# Editing a nanobody against ParB

The target was the bacterial chromosome partitioning protein ParB.

Target sequence: MRKQYHIREVNGDTLAWDVDKLVKISEHYLPKEVMIESIDDIDKNFWFQGKDDVPSVREIAKHIEYAEKTSFKYPVILSSDGSVMDGMHRILKAMMKGKETIKVVQFLEDPEPDHKNKSLKELKY

Starting nanobody, numbered sequentially rather than by an antibody scheme: AVQLQASGGGFVQPGGSLRLSCAASGFTVSRKTMGWFRQAPGKEREFVSYIGGYDGSTYYADSVKGRFTISRDNSKNTVYLQMNSLRAEDTATYYCAKIKPSSDLTSAESYAYWGQGTQVTVSS

Predicted starting complex, target first:
């Protein structure tokens, strides 16, 4: 299973969080149910942000397949600002099943990034 | 930075109409849940209306249903509140706000980025 990172661009800096670490930290938070429509990232270009990232039928089918394989066992992880740090495929699965709410954990303060301005080749996966 | 600016308030006679505008900067109002609230002097902030981000569904407080209409213009990055058949009890400062992750879309605690609001005064 490949190592996963959450990547964010902030003021020209590329920040990376190890998702396994985010999951572990999130276990200290109480999950809550939120309306899926209140999660901004469902209406943003979340997966196709690079100039070569095309939302082709093949790429969309891949994301649907990932969503079908995911489990609702773990809550979605939200940043303190409400952005999705982990679990977007779980949100997609919930939306496909017609759910109105989803279980989330939202950080009060975001954990420190594990890496700053490292290329994708430098990230361990 | 996310900012919301409500405008369009004023003095109007009972039965009159006003259109409020909520101009957004720092984000795009398309597909975002946005809400209107109001606060009369000495009272708590009261839910008026929201427009849903996903499907554009609208919802209204009972006190304004049938008289007020929320809408948005994505080309102007603006949300509107058309207020018809205004009454004295509609007198308040009106605020627009953007949804946070939440389970209650009619609660003020579910919204952020409040501006200074715009005053609506309904008086004969």
């Amino acid at each position: 299973m490949r190592k996963q990172y959450h990547i964010r661009e902030v003021n020209g800096d590329t920040l990376a969080w190890d998702v396994d670490k985010l999951v572990k930290i999130s276990e200290h938070y109480l999950p809550k149910e939120v309306m899926i429509e209140s999660i901004d990232d469902i209406d943003k270009n979340f997966w196709f942000q690079g100039k070569d990232d095309v939302p082709s039928v093949r790429e969309i089918a891949k994301h649907i397949e990932y969503a079908e394989k995911t489990s609702f066992k773990y809550p979605v992880i939200l940043s303190s600002d409400g952005s999705v740090m982990d679990g977007m495929h779980r949100i997609l699965k919930a939306m496909m099943k017609g759910k109105e709410t989803i279980k989330v954990v939202q950080f009060l303060e975001d954990p420190e990034p594990d890496h700053k301005n490292k290329s994708l080749k430098e990230l361990k996966y | 930075a996310v900012q919301l600016q409500a405008s369009g308030g004023g003095f109007v006679q009972p039965g009159g109409s006003l259109r409020l505008s909520c101009a957004a900067s720092g984000f795009t109002v398309s597909r975002k849940t946005m809400g209107w609230f109001r606060q009369a002097p000495g009272k708590e902030r009261e839910f008026v209306s929201y427009i849903g981000g996903y499907d554009g569904s609208t919802y209204y407080a009972d006190s304004v249903k049938g008289r007020f209409t929320i809408s948005r213009d994505n080309s102007k990055n603006t949300v509107y509140l058309q207020m018809n058949s205004l009454r004295a009890e509609d007198t308040a400062t009106y605020y627009c706000a953007k949804i946070k992750p939440s389970s209650d879309l009619t609660s003020a605690e579910s919204y952020a980025y409040w501006g200074q609001g715009t005053q609506v005064t309904v008086s004969s």

All structures and effects on binding were computed, not measured.

## T33K

T33K was predicted to leave binding about the same. In the binder's CDR1, T33 only grazed target E37. The lysine packed against that residue, hydrogen-bonded to its backbone and formed salt bridges with target E37 and D43. The cost of desolvating and ordering a flexible, charged side chain may have cancelled these gains. The starting sequence remained the parent.

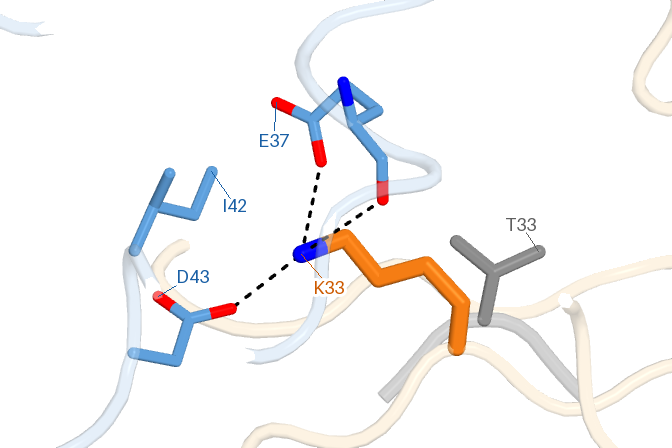
T33K beside target E37, I42 and D43, with the old side chain in gray, the new one in orange and target residues in blue. Only one of the repeated predictions is pictured each time, with dashes for its possible hydrogen bonds; the text counts only contacts that most of the models share.

## Y54R

Predicted binding hardly changed with Y54R. The CDR2 tyrosine rested against target M95, whereas arginine made only glancing contact. This suggested that the aromatic packing contributed little, or that a positive charge near an acidic surface made up for its loss. The edit was not kept.

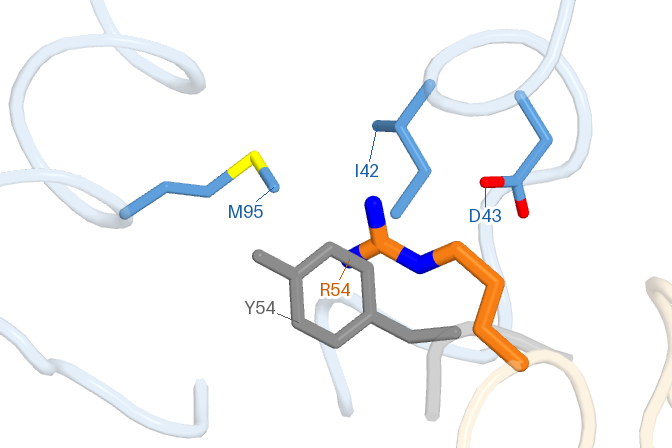
Y54R with target I42, D43 and M95.

## T33I+M34L+S103F

T33I+M34L+S103F was predicted to strengthen binding greatly, and this design became the parent. In CDR1, I33 packed against target E37, which threonine had hardly reached, while neither methionine nor leucine at binder position 34 made a lasting target contact. In CDR3, S103 had brushed target E33, V34 and M35, and F103 instead settled against T101 on a target strand.

Both new contacts came from larger, nonpolar side chains, so better packing was a plausible cause. The three edits came together, however, and none could be credited individually.

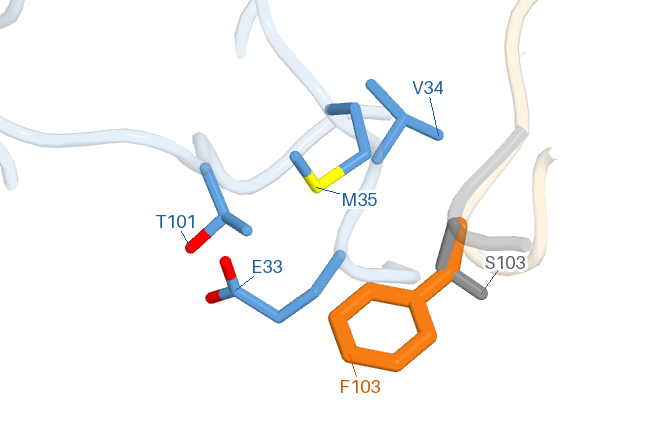
S103F with target E33, V34, M35 and T101.

## R31K+F103G+A112G

R31K+F103G+A112G was predicted to weaken binding sharply and was discarded. In the parent, R31 of CDR1 lay against target D43 and F103 against target T101, while A112 of CDR3 had no consistent partner. The variant could not be placed reliably on the target, so its contacts were unknown. Removing the ring and adding two glycines may have cost packing and loosened CDR3.

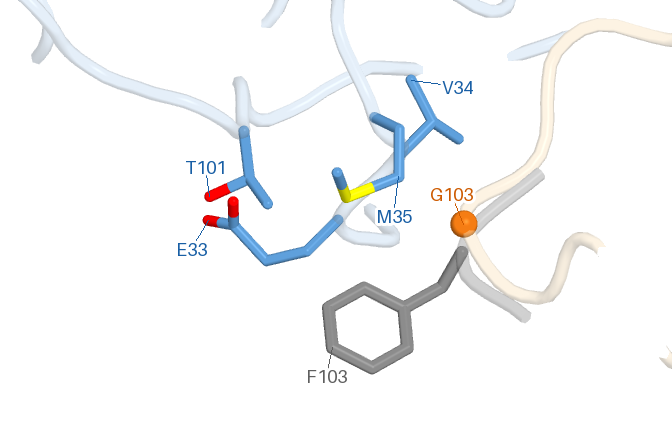
F103G overlaid on the parent's pose, with target E33, V34, M35 and T101.

## F103R

F103R made no appreciable difference to predicted binding, and the parent kept F103. Arginine packed against target E33 in place of the ring's contact with target T101. An aromatic group was therefore apparently not required, perhaps because another large side chain could find alternative packing on these strands.

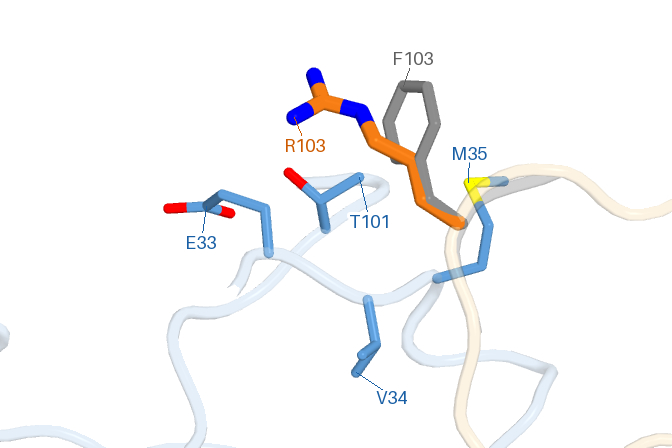
F103R among target E33, V34, M35 and T101.

## A108P

A108P was predicted to be neutral and was not adopted. Neither alanine nor proline at this CDR3 position engaged the target consistently, and the loop seemed to tolerate proline's restricted backbone.

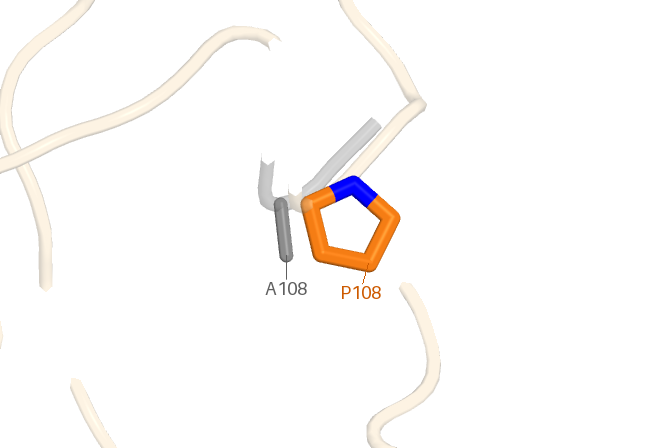
A108P, with no target residue near enough to draw.

## T28P+D104L+A112G

Predicted binding weakened greatly with T28P+D104L+A112G, so the parent stood. None of the original residues, T28 in CDR1 or D104 and A112 in CDR3, held a stable target contact, and the variant had no dependable bound model. The contacts did not explain the loss, although altered loop conformations were a possibility.

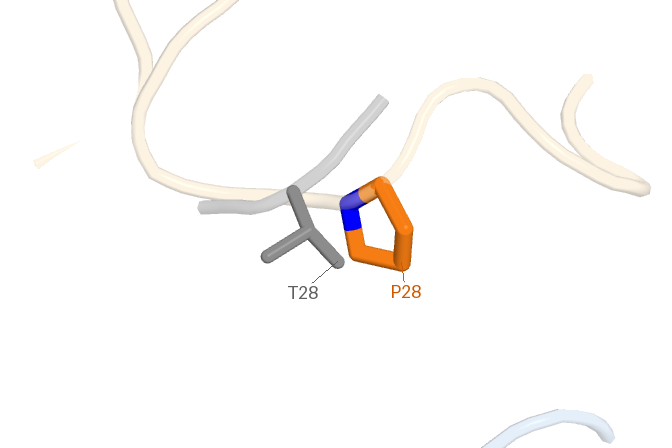
T28P, with no target residue within drawing range.

## R31I+P101V+S102T

R31I+P101V+S102T was predicted to weaken binding severely and was dropped. In the parent, R31 met target D43, and P101 of CDR3 nestled against target L78 and G82. Binder S102 made a backbone-to-backbone hydrogen bond with target M35 and another backbone hydrogen bond to target S38.

The variant's placement was uncertain. Two adjacent β-branched residues may have distorted the backbone that presented these bonds, while isoleucine removed a positive charge beside an aspartate.

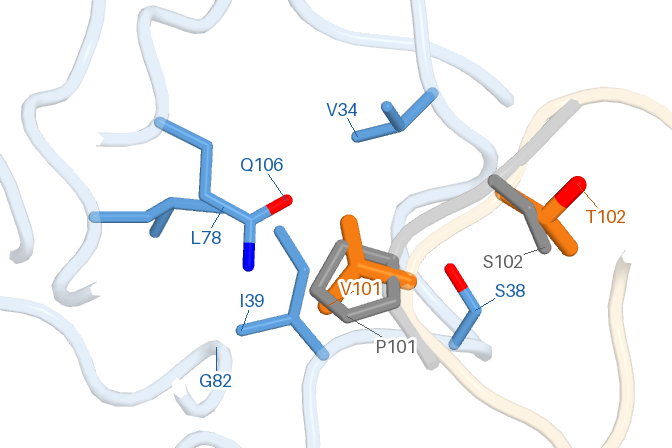
P101V and S102T with target V34, S38, I39, L78, G82 and Q106.

## Y50N+S102M+L105I

A large loss of binding was predicted for Y50N+S102M+L105I, which was not carried forward. Y50 in CDR2 had no persistent target contact, while S102 hydrogen-bonded to target M35 and S38, and L105 in CDR3 leaned on target M35. No trustworthy complex emerged. Methionine may have been too bulky for the serine's site, but the other edits could also have disturbed packing.

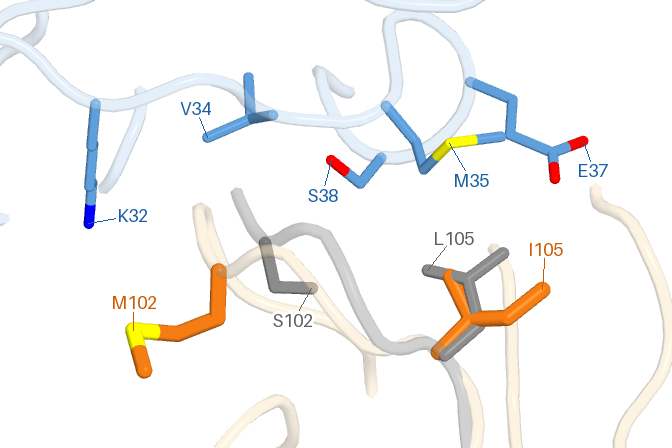
L105I and S102M superimposed on the parent's pose, with target K32, V34, M35, E37 and S38.

## R31H+S102G+L105Y

R31H+S102G+L105Y was expected to bind far more weakly, leaving the parent unchanged. The edits replaced the binder residues that packed against target D43 and M35, along with the hydrogen-bonding serine, and the resulting binding mode was unresolved. Glycine can still form backbone hydrogen bonds, so any harm from S102G may have come through added flexibility. Tyrosine may also have fitted less well than leucine against target M35.

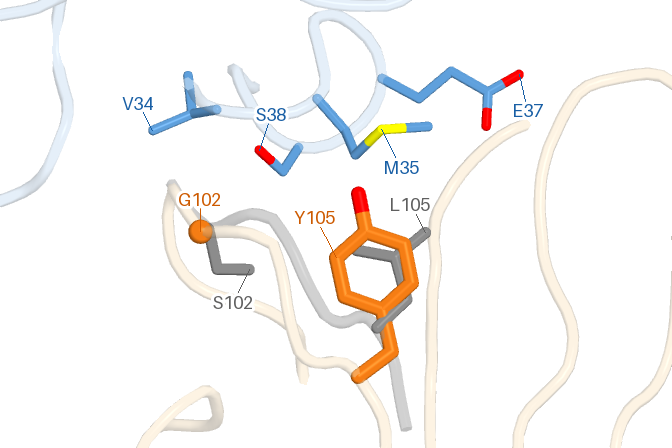
S102G and L105Y near target V34, M35, E37 and S38.

## K32H+P101H+L105Y

K32H+P101H+L105Y was predicted to weaken binding substantially and was set aside. Binder K32 in CDR1 had lain against target D40, P101 against target L78 and G82, and L105 against target M35. With no reliable geometry for the variant, possible causes included lost charge beside the aspartate and crowding by two bulkier CDR3 side chains.

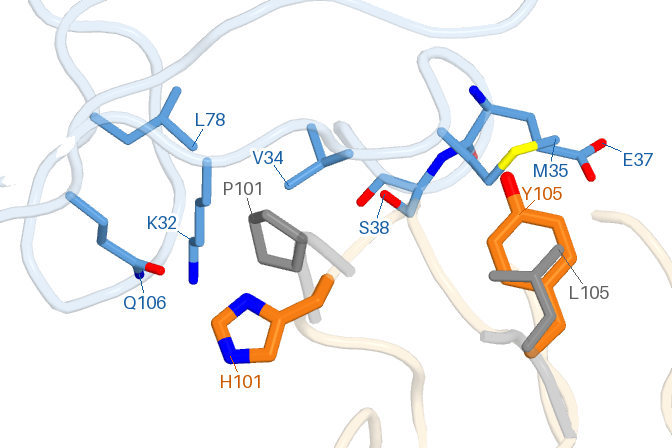
P101H and L105Y laid onto the parent's pose, with target residues including V34, M35, S38 and L78.

## G52R

G52R was predicted to strengthen binding and gave the new parent. The CDR2 glycine had made no sustained target contact, whereas arginine reached target E37 and formed a salt bridge. Binder K32 also gained salt bridges with target D40 and D43 and a hydrogen bond to the backbone of target D40. The long, positive side chain suited this acidic helical patch and may have helped seat CDR1 against it.

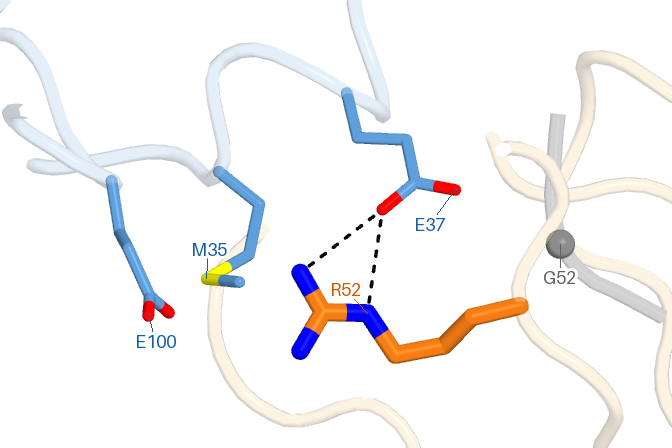
G52R with target M35, E37 and E100.

## A112G

On its own, A112G left predicted binding essentially unchanged and was not kept. Neither residue had a regular partner on the target. This suggested that the two earlier designs containing A112G suffered from their other edits or from the combination, although they had a different parent.

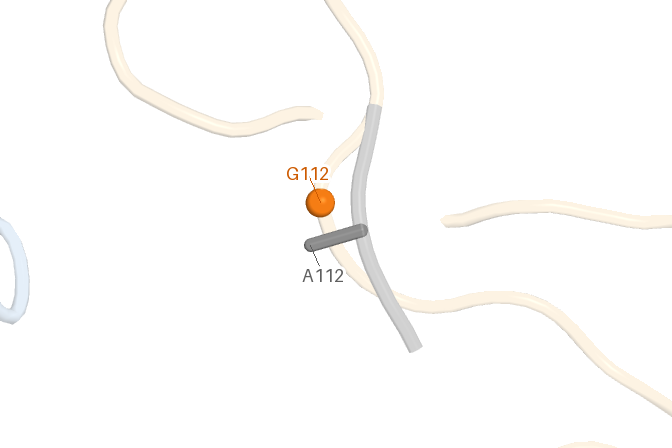
A112G, with no target residue close enough to show.

## R52H+I99Q+P101D

R52H+I99Q+P101D was predicted to weaken binding greatly and was rejected. The parent's R52 paired with target E37, I99 in CDR3 packed against target S38, and P101 sat against target L78 and G82. The variant could not be positioned with confidence. Shorter, mostly neutral histidine was unlikely to preserve the salt bridge, and aspartate would have brought a negative charge beside the target's nonpolar L78.

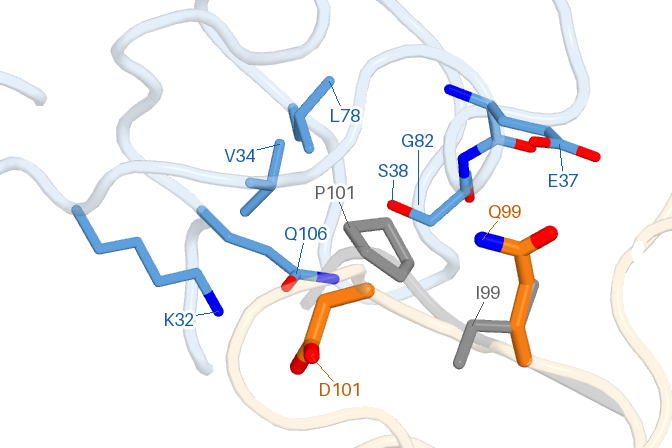
P101D and I99Q overlaid on the parent's pose, with target residues including E37, S38, L78 and G82.

## R52N

Much weaker binding was predicted for R52N, so arginine stayed. Asparagine still hydrogen-bonded to target E37, but the salt bridge was gone. Binder K32 also lost its salt bridges to target D40 and D43 and its bond to the target backbone. A neutral polar contact apparently could not replace arginine's charge and reach.

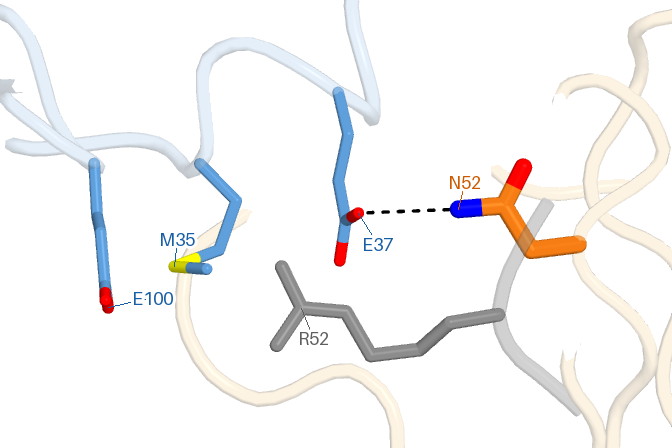
R52N beside target M35, E37 and E100.

## A108P in the R52 parent

In this parent, A108P had little predicted effect and was again left out. As before, neither alanine nor proline formed a lasting contact with the target.

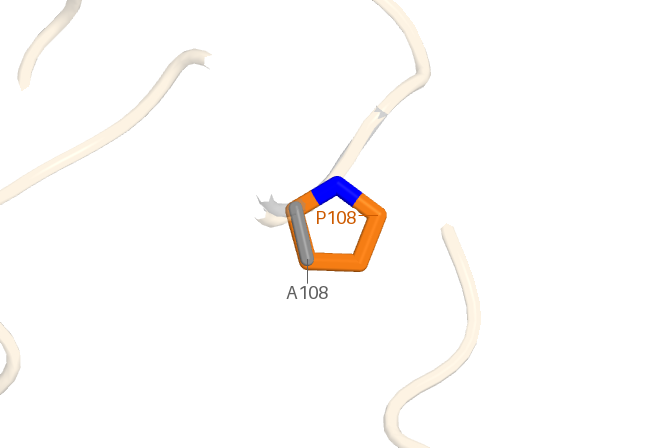
A108P, with no target residue near enough to appear.

## The final design

The best design overall carried T33I+M34L+G52R+S103F. It was predicted to bind far more strongly than the starting nanobody, and its interface was modelled with moderate confidence.

Final sequence: AVQLQASGGGFVQPGGSLRLSCAASGFTVSRKILGWFRQAPGKEREFVSYIRGYDGSTYYADSVKGRFTISRDNSKNTVYLQMNSLRAEDTATYYCAKIKPSFDLTSAESYAYWGQGTQVTVSS

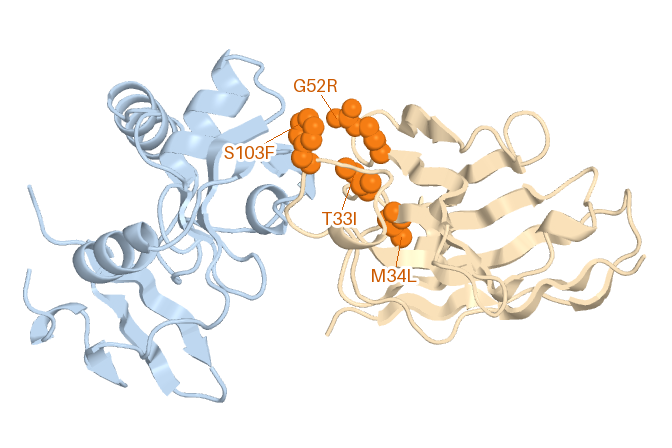
The final complex, with the target in pale blue, the binder in pale orange and side chains that differ from the start as orange spheres.

## What the predictions favored

At the target's acidic patch of E37, D40 and D43, the predictions favored long, positive side chains in specific places. Binder R52, the only gain isolated by a single edit, paired with target E37. Binder K32 bridged to target D40 and D43, K98 bridged to target D40, and R31 packed against target D43. Binder I33, G53 and Y54 surrounded target E37 with packing and backbone hydrogen bonds. Charge alone was not enough, since T33K and Y54R brought no gain.

In CDR3, the favored arrangement had I99 against target S38, proline at 101 against target L78 and G82, and a small serine at 102 bonded through its backbone to target M35. Binder position 103 accepted either phenylalanine or arginine.

The predictions argued against a short, neutral replacement for R52 and against combinations that altered P101, S102, L105 or R31. Every such combination fared far worse, though none of those four positions was tested alone. Residues without target contacts also called for care: A108P and A112G were tolerated singly, but T28P+D104L+A112G was not.